Substitutions in a nanobody against a halobacterial DUF952 protein

The target was a DUF952 domain-containing protein from Halobacteria: MAYIAHILAPADWETFEQTEEYRPASLDEQGFVHCSKLGQIVVVADVAHAHRDEWVLLLLDESRLEAPVRYETNEDGGSSFPHVYGPLTLDAVVDSFDFERDQTGFRLPEGLLNYESVR

The starting binder was a nanobody of 114 residues: QVQLVESGGGLVQVGGSLRLSCVVSGSIFDNALLGWYRQAPGKRREMVADIAANVFPDYAGSVKGRFTISRDNAKKTSYLQMNNVKPEDTGVYYCRLIRRDSYWGQGTQVTVSS

Here is the predicted structure of the unmutated complex.
């Protein structure tokens, strides 16, 4: 069982909760949803999410996703990132966390550490 | 200013064990992704293992089950325990720290002899 994560704006999470399906712009533009391994969350946030201080972090159970998940790298020999080739569905969401940036940067939510057995 | 210093490299026999250490100086250790990369002669540098928050390790497929990454936040130190080493593990091993920027150590040579 593998957990992966996705960071989205709070308004997008509200919509996702109501509609039970999440189709971000990347799905239309690139064909997949950008996700991360749990150890990659802060690095991804620093690179791509530093323009706002308030986000939602979703914990996803990869086995509940119907869409294919491909682990792809941006550079040869570098770490791979999970890409979900289809919309996210609400039944794949195991947990959600407020994910905020303060003056010291982003920090992993404490409740996420309860999933330490994930490989 | 952030500095990373690797140690623990050397000669090890096939099937043996070696432990690499990386001491990090600077204030960004606690929330950083810590990694180990390696470069064999004539090859590109490749990820071996990384870890966030002591609980989220990740490994290259070629080292899973043989190598273990860990960190000691009080000592600002990352460790790579290398067990059951193979000839293809030979190379220069680099410590990496990642937040907004990426920081590299100078490297430590590991040579696996048959």
């Amino acid at each position: 069982m593998a957990y992966i994560a996705h960071i989205l704006a709070p308004a997008d999470w509200e919509t996702f909760e109501q509609t039970e399906e999440y189709r971000p712009a990347s799905l239309d533009e690139q064909g997949f949803v950008h996700c991360s391994k749990l150890g990659q969350i802060v690095v991804v946030a620093d690179v791509a999410h530093a323009h706002r201080d308030e986000w939602v972090l979703l914990l996803l159970d990869e086995s509940r996703l119907e869409a294919p998940v491909r682990y792809e790298t941006n550079e040869d020999g570098g770490s791979s990132f999970p890409h979900v080739y289809g919309p996210l569905t609400l039944d794949a969401v195991v947990d959600s966390f407020d994910f905020e940036r303060d003056q010291t940067g982003f920090r992993l939510p404490e409740g996420l550490l309860n999933y330490e057995s994930v490989r | 200013q952030v500095q990373l210093v690797e140690s623990g490299g050397g000669l090890v026999q096939v099937g043996g064990s070696l432990r690499l250490s990386c001491v990090v100086s600077g204030s960004i250790f606690d929330n950083a992704l810590l990694g180990w990369y390696r470069q064999a002669p004539g090859k590109r540098r490749e990820m071996v293992a990384d870890i966030a928050a002591n609980v989220f390790p990740d490994y290259a497929g070629s080292v899973k089950g043989r190598f273990t990454i860990s960190r000691d936040n009080a000592k600002k130190t990352s460790y790579l325990q290398m067990n059951n080493v193979k000839p293809e593990d030979t190379g220069v091993y680099y410590c990496r720290l990642i937040r907004r920027d990426s920081y590299w150590g100078q490297g430590t040579q590991v040579t696996v002899s048959s």

The site combined a helical surface, including target L38, G39, V42, V43, D46, L112 and L113, with loop residues such as target K37, D76 and G77. All structures and binding outcomes here came from computation, not experiment. Numbering is sequential along each chain and follows no antibody scheme. Each mutant was built from and compared with the template, the best design up to that point.

The first mutant combined F56→Y, D58→Y and I98→T, and the prediction was unfavorable. In CDR2, F56 had rested among target L38, G39, L108, L112 and L113, while D58 formed a salt bridge with target K37. In CDR3, I98 had lain against target V43. The mutant could not be placed reliably, so polar groups in greasy surroundings and the lost charge pair were only possible causes.

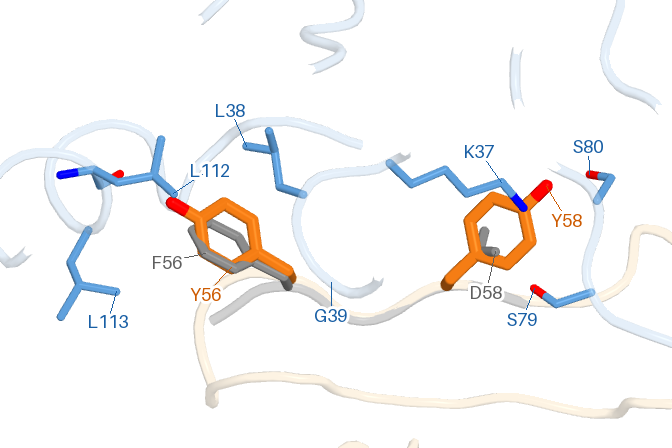
F56→Y and D58→Y overlaid on the template's pose near target K37, L38 and L113, with old side chains gray, new ones orange and target residues blue. Dashes in these pictures mark polar contacts in a single prediction; the text goes by what most predictions agree on, which may be fewer bonds.

Where N31→P and V55→I were made, predicted affinity slipped. N31 in CDR1 had contacted target R107, and V55 had contacted target E116. No dependable binding geometry emerged. Proline may have strained CDR1, or isoleucine may have crowded its neighbors.

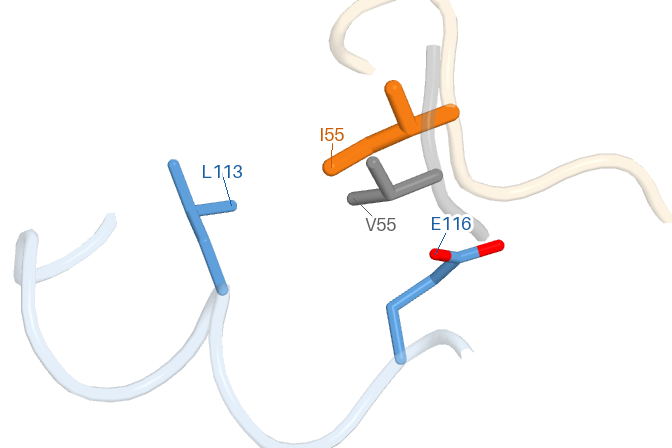
V55→I beside target L113 and E116.

Basically, R99→L with R100→K left predicted binding about where it was. Binder R99 had formed a salt bridge with target D46 and a hydrogen bond to the backbone of target F106, whereas leucine only grazed target V43 and D46. K100 made no steady contact, but R100 had sat near the like charge of target R101, so relief from repulsion may have offset the losses. The template was kept.

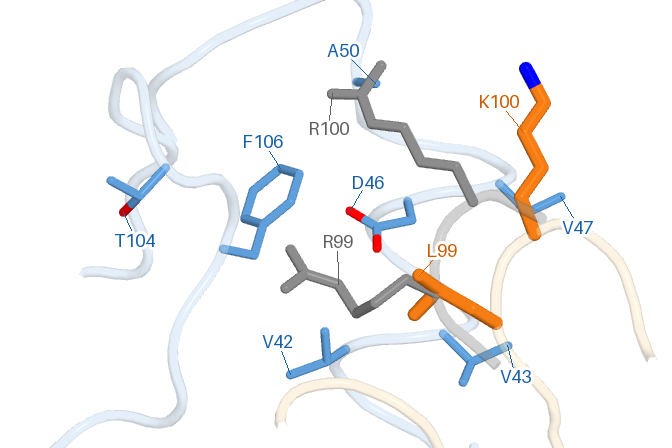
R99→L and R100→K with target V42, V43, D46 and F106.

Model output for L33→Y, V55→N and R99→E showed impaired binding. The complex was too uncertain to interpret. Glutamate would have put a negative charge where arginine had paired with target D46, and tyrosine may have been too large for the place L33 held against target V43.

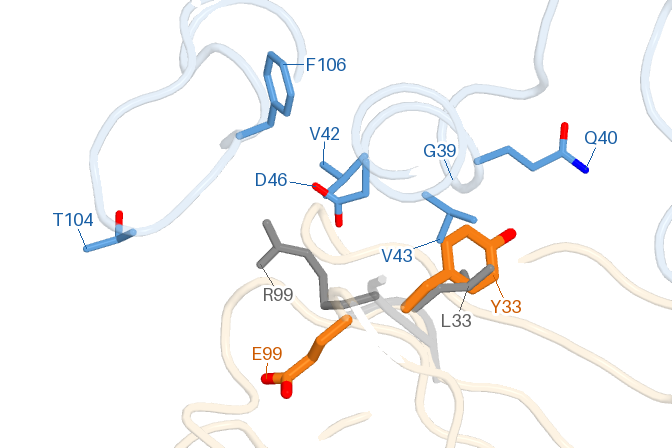
R99→E and L33→Y overlaid on the template's pose near target G39, V43 and D46.

N31→H, R96→P and R99→K together were predicted to be unfavorable. Binder N31 and R99 had engaged target R107 and D46, while R96 had no steady partner. No trustworthy arrangement was found. Lysine kept the positive charge, and proline at the base of CDR3 might have distorted that loop, but the effects could not be separated.

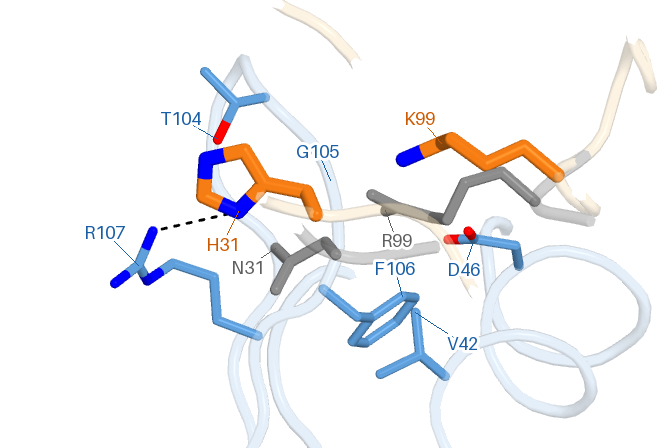
R99→K and N31→H with target D46, F106 and R107.

Where V55→G and R99→G were made, computed affinity fell. Glycine removed the side chains that had reached target E116, V42 and D46, and the mutant's position was left unresolved. Lost contact surface and looser loops were both plausible costs.

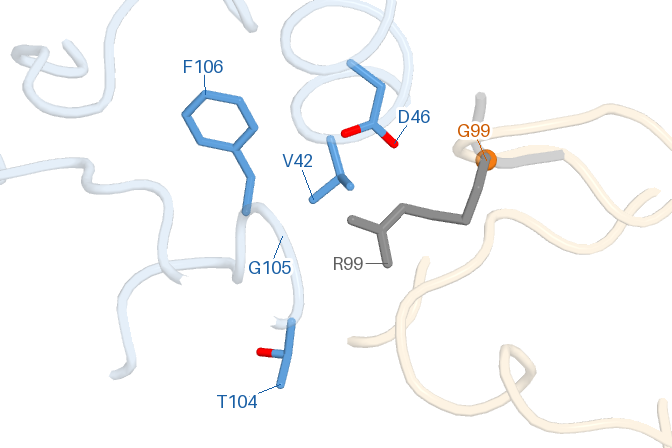
R99→G overlaid on the template's pose near target V42, D46 and F106.

D50→E, A52→P and D58→G pushed predicted binding downward. Binder D50 had brushed target S79, A52 had sat against target G39, and D58 had paired with target K37. Although the mutant gave no reliable complex, glycine could not have kept that salt bridge, and proline may have bent CDR2.

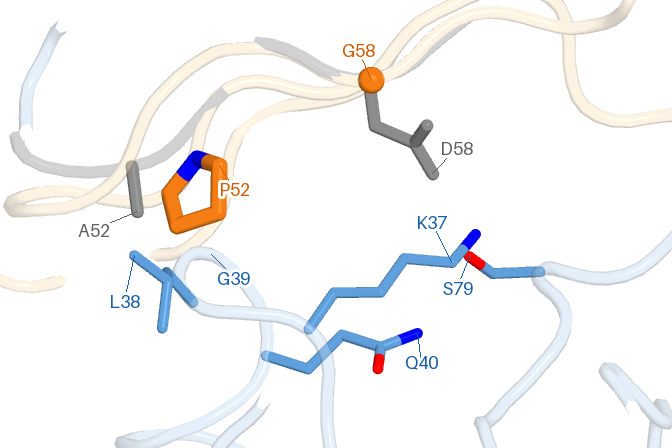
D58→G and A52→P overlaid on the template's pose near target K37, G39 and S79.

Model output for A53→V and I98→E showed greatly improved binding. The substituted residues did little to explain it: V53 lacked even alanine's light contact with target L108 and L113, and E98 lay against target V43 as isoleucine had. Elsewhere, binder L33 reached target G39, binder Y37 met target G78, and binder R96 paired with target E75, while binder M47 lost its backbone hydrogen bond to target G77. The gain may have come from this resettling. Both substitutions entered the template.

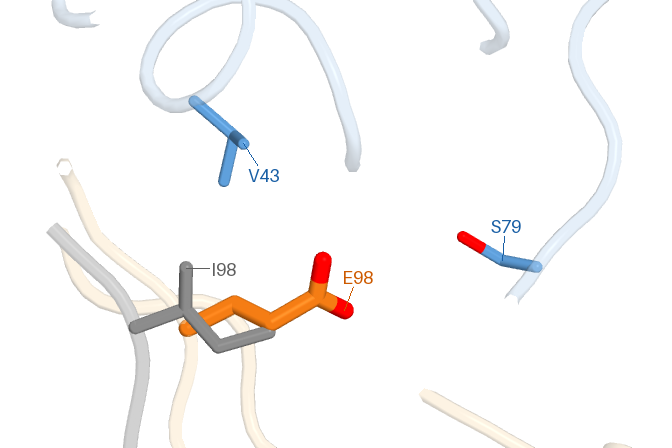
I98→E with target V43 and S79.

For A52→G, V55→G and S102→F, the prediction was strongly unfavorable. G52 kept only a faint contact with target G39, G55 had no steady partner, and F102 reached target E75. Binder D50 gained a salt bridge with target K37, but binder L33 came away from target G39 and V43, and binder Y37 from target G78. Those losses may have outweighed the gains.

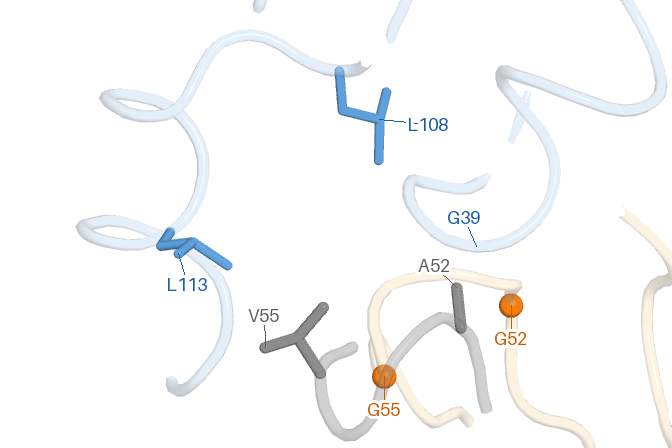
A52→G and V55→G with target G39, L108 and L113.

Where N31→F, F56→N and R96→S were made, predicted affinity dropped steeply. Binder N31 had hydrogen-bonded to the backbone of target F106, F56 had covered the target's leucine cluster, and R96 had paired with target E75. The mutant found no convincing placement. Small, polar asparagine seemed a poor substitute for a ring among leucines, though it was not tested alone.

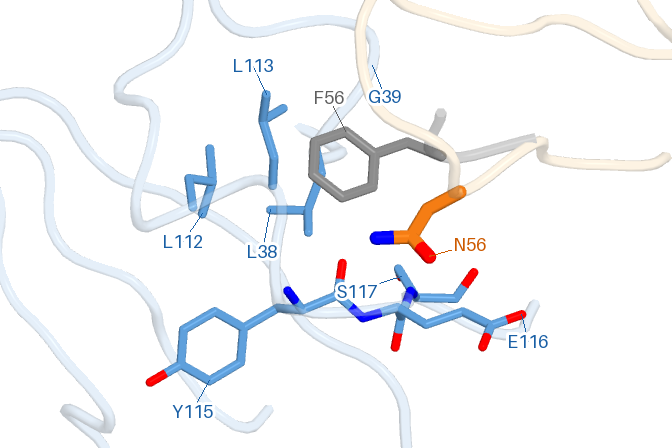
F56→N overlaid on the template's pose near target L38, G39, L112 and L113.

A52→G, V55→G and R96→E pushed predicted binding upward. Both glycines only skimmed target G39, and E96 traded the salt bridge with target E75 for a light contact with target G78. The nanobody shifted: its N31 hydrogen-bonded to target D46 and its Y37 to the backbone of target G78 and S79, while its L33 left target G39 and V43 and its R44 lost a salt bridge with target D76. The same glycines had fared far worse with S102→F, so their value apparently depended on the accompanying change. This mutant became the template.

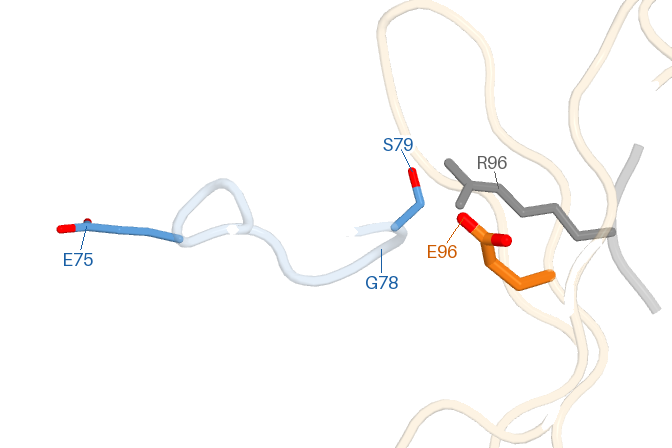
R96→E with target E75, G78 and S79.

Model output for V53→P, N54→D and R99→Y showed severely impaired binding. P53 kept the contact valine now made with target V42 and added target V43, while D54 stayed against target L108. Y99 replaced the salt bridge to target D46 with a hydrogen bond. Binder N31 also lost target V42 and D46, and binder R100 lost its hydrogen bond to the backbone of target V47, suggesting that the disturbance spread to neighbors.

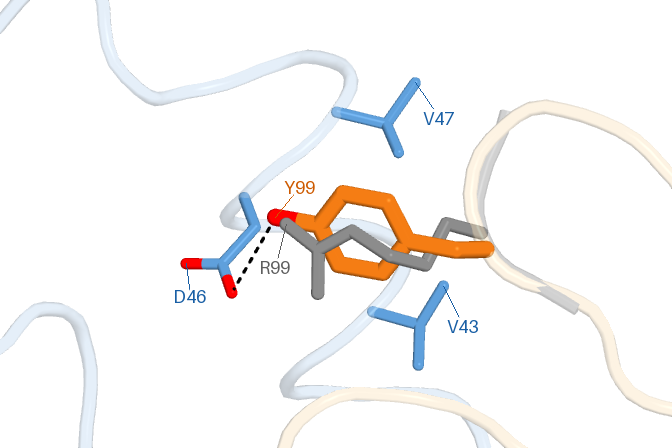
R99→Y with target V43, D46 and V47.

V53→A, R99→G and R100→P were computed to be highly unfavorable. The original side chains had held a helical stretch of the target, V53 at V42, R99 at V43 and D46, and R100 at V47. No credible complex remained to inspect, but shortening all three probably stripped away much of that grip.

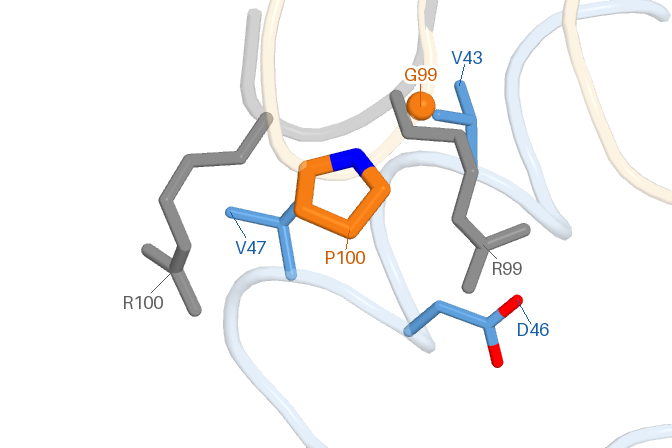
R99→G and R100→P with target V43, D46 and V47.

Where G55→L and R100→E were made, modelled affinity slipped. Leucine added bulk yet hardly reached target G39 and E116. E100 still lay against target V47 but lost the backbone hydrogen bond, which a charged carboxylate cannot donate. Binder N31 again came away from target V42 and D46.

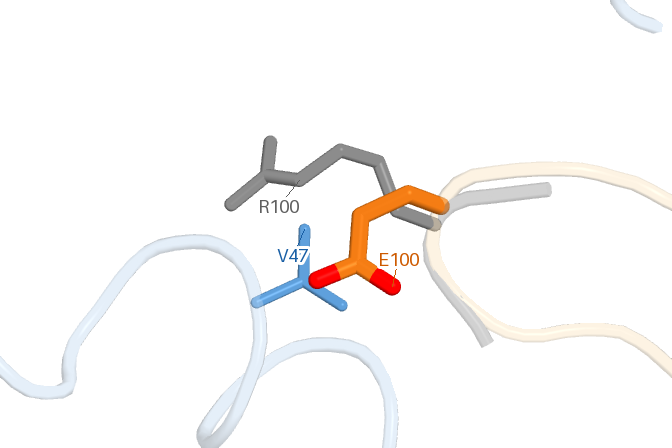
R100→E beside target V47.

P57→T and R100→I pushed predicted binding sharply downward. T57 gained a hydrogen bond from its backbone to target S117, where proline had made no steady contact. I100 touched target V47 without arginine's hydrogen bond, binder N31 lost its bond to target D46, and binder R99 left target V43. The new bond apparently could not repay these losses.

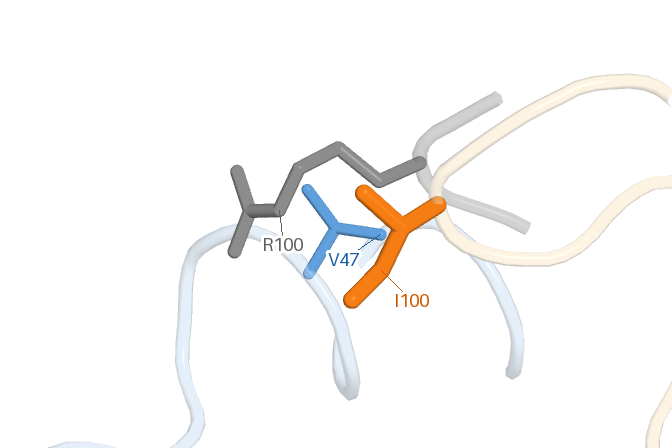
R100→I beside target V47.

Model output for D50→Y, G55→Q and D58→W showed much weaker binding. In the template, both aspartates formed salt bridges with target K37, and D58 also paired with target R119. The mutant's geometry was uncertain, but large neutral rings would have removed this charge matching and may have crowded the site.

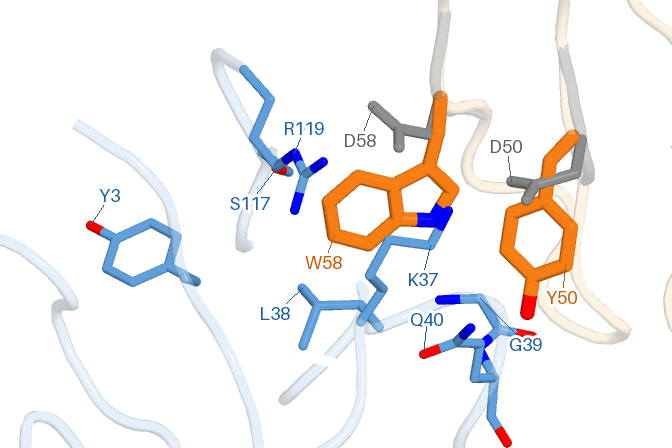
D58→W and D50→Y overlaid on the template's pose near target K37, S117 and R119.

For L34→I, V53→A and R100→I, the prediction was very unfavorable. Binder position 34 had no steady contact before or after. A53 no longer reached target V42, and I100 kept only a slight touch on target V47. Binder N31 and R99 also lost contacts along that helix, which a new hydrogen bond from binder N54 to the backbone of target L38 seemingly did not offset.

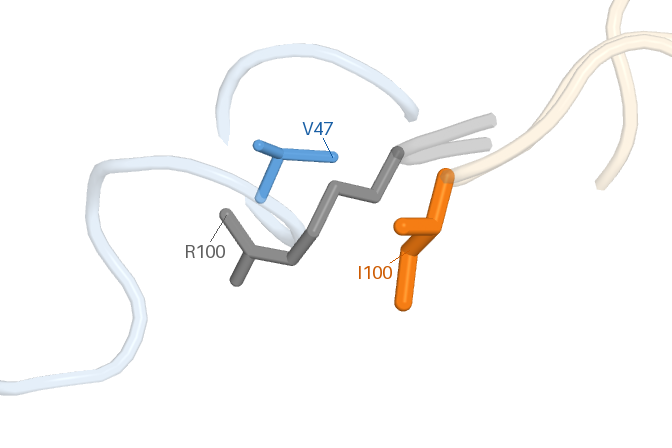
R100→I with target V47.

Where N54→D, D58→E and R100→I were made, expected affinity declined. D54 remained against target L108. E58 kept the salt bridge with target K37 but lost that with target R119, suggesting that length mattered as well as charge. I100 again lacked the hydrogen bond to target V47, so either loss could have contributed.

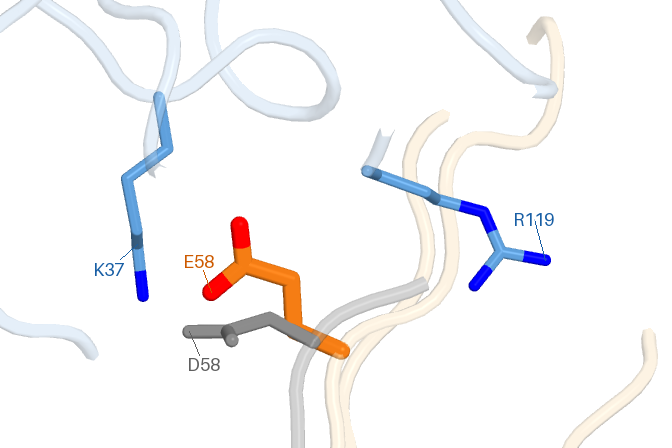
D58→E with target K37 and R119.

N54→G, R99→K and S102→F pushed predicted binding upward. Where serine had only brushed target G77 and G78, F102 lay against target D76, G77 and G78, whose exposed backbone may suit a flat ring. G54 eased away from target L108, K99 gave up the salt bridge with target D46, and binder E98 gained contact with target S79. Binder N31 and Y37 lost their hydrogen bonds, so these were evidently dispensable here. F102 had met target E75 in the earlier, unfavorable mutant, and the shifted pose may have given it a better seat. All three substitutions were kept.

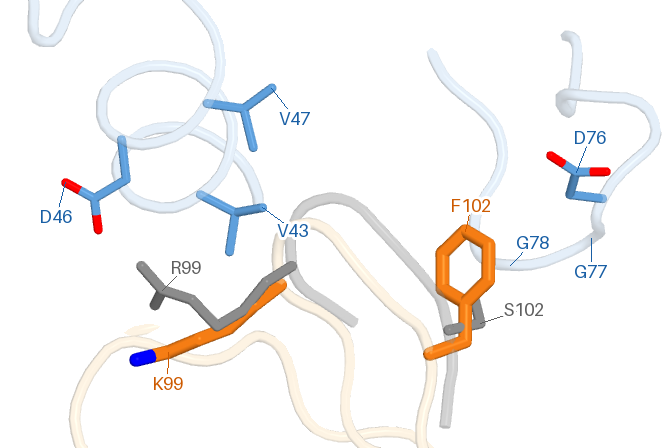
S102→F and R99→K with target V43, D46, V47, D76, G77 and G78.

That mutant was the best design overall, with a confidently modelled interface and far better predicted binding than the start. It carried A52→G, A53→V, N54→G, V55→G, R96→E, I98→E, R99→K and S102→F: QVQLVESGGGLVQVGGSLRLSCVVSGSIFDNALLGWYRQAPGKRREMVADIGVGGFPDYAGSVKGRFTISRDNAKKTSYLQMNNVKPEDTGVYYCELEKRDFYWGQGTQVTVSS

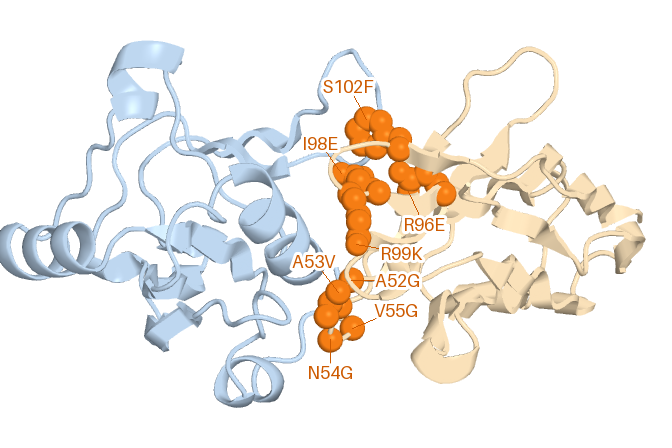
The whole final complex, with the target pale blue, the binder pale orange and the side chains that differ from the start as orange spheres.

Because substitutions always came in groups, the preferences at single positions remained inferences. In CDR2, the predictions favored a nonpolar ring at binder 56 against target L38, L112 and L113, and aspartates at 50 and 58 facing target K37, with D58 also reaching target R119. Valine at 53 joined binder N31 against target V42, with glycines accepted at 52, 54 and 55. Binder P57, Y59 and K64 held the target's tail at V118 and R119.

In CDR3, the predictions favored glutamate at 98 to hydrogen-bond with target S79, arginine at 100 to bond with the backbone of target V47, and, in the shifted pose that came with E96 and the glycines at 52 and 55, phenylalanine at 102 against target D76 to G78. Binder 99 could do without its salt bridge, accepting lysine or leucine in some combinations, whereas glutamate, glycine and tyrosine appeared there only in mutants predicted to bind worse. The predictions also argued against new prolines in the binding loops, more polar residues at 56, replacing either aspartate, and giving up the hydrogen bond at 100.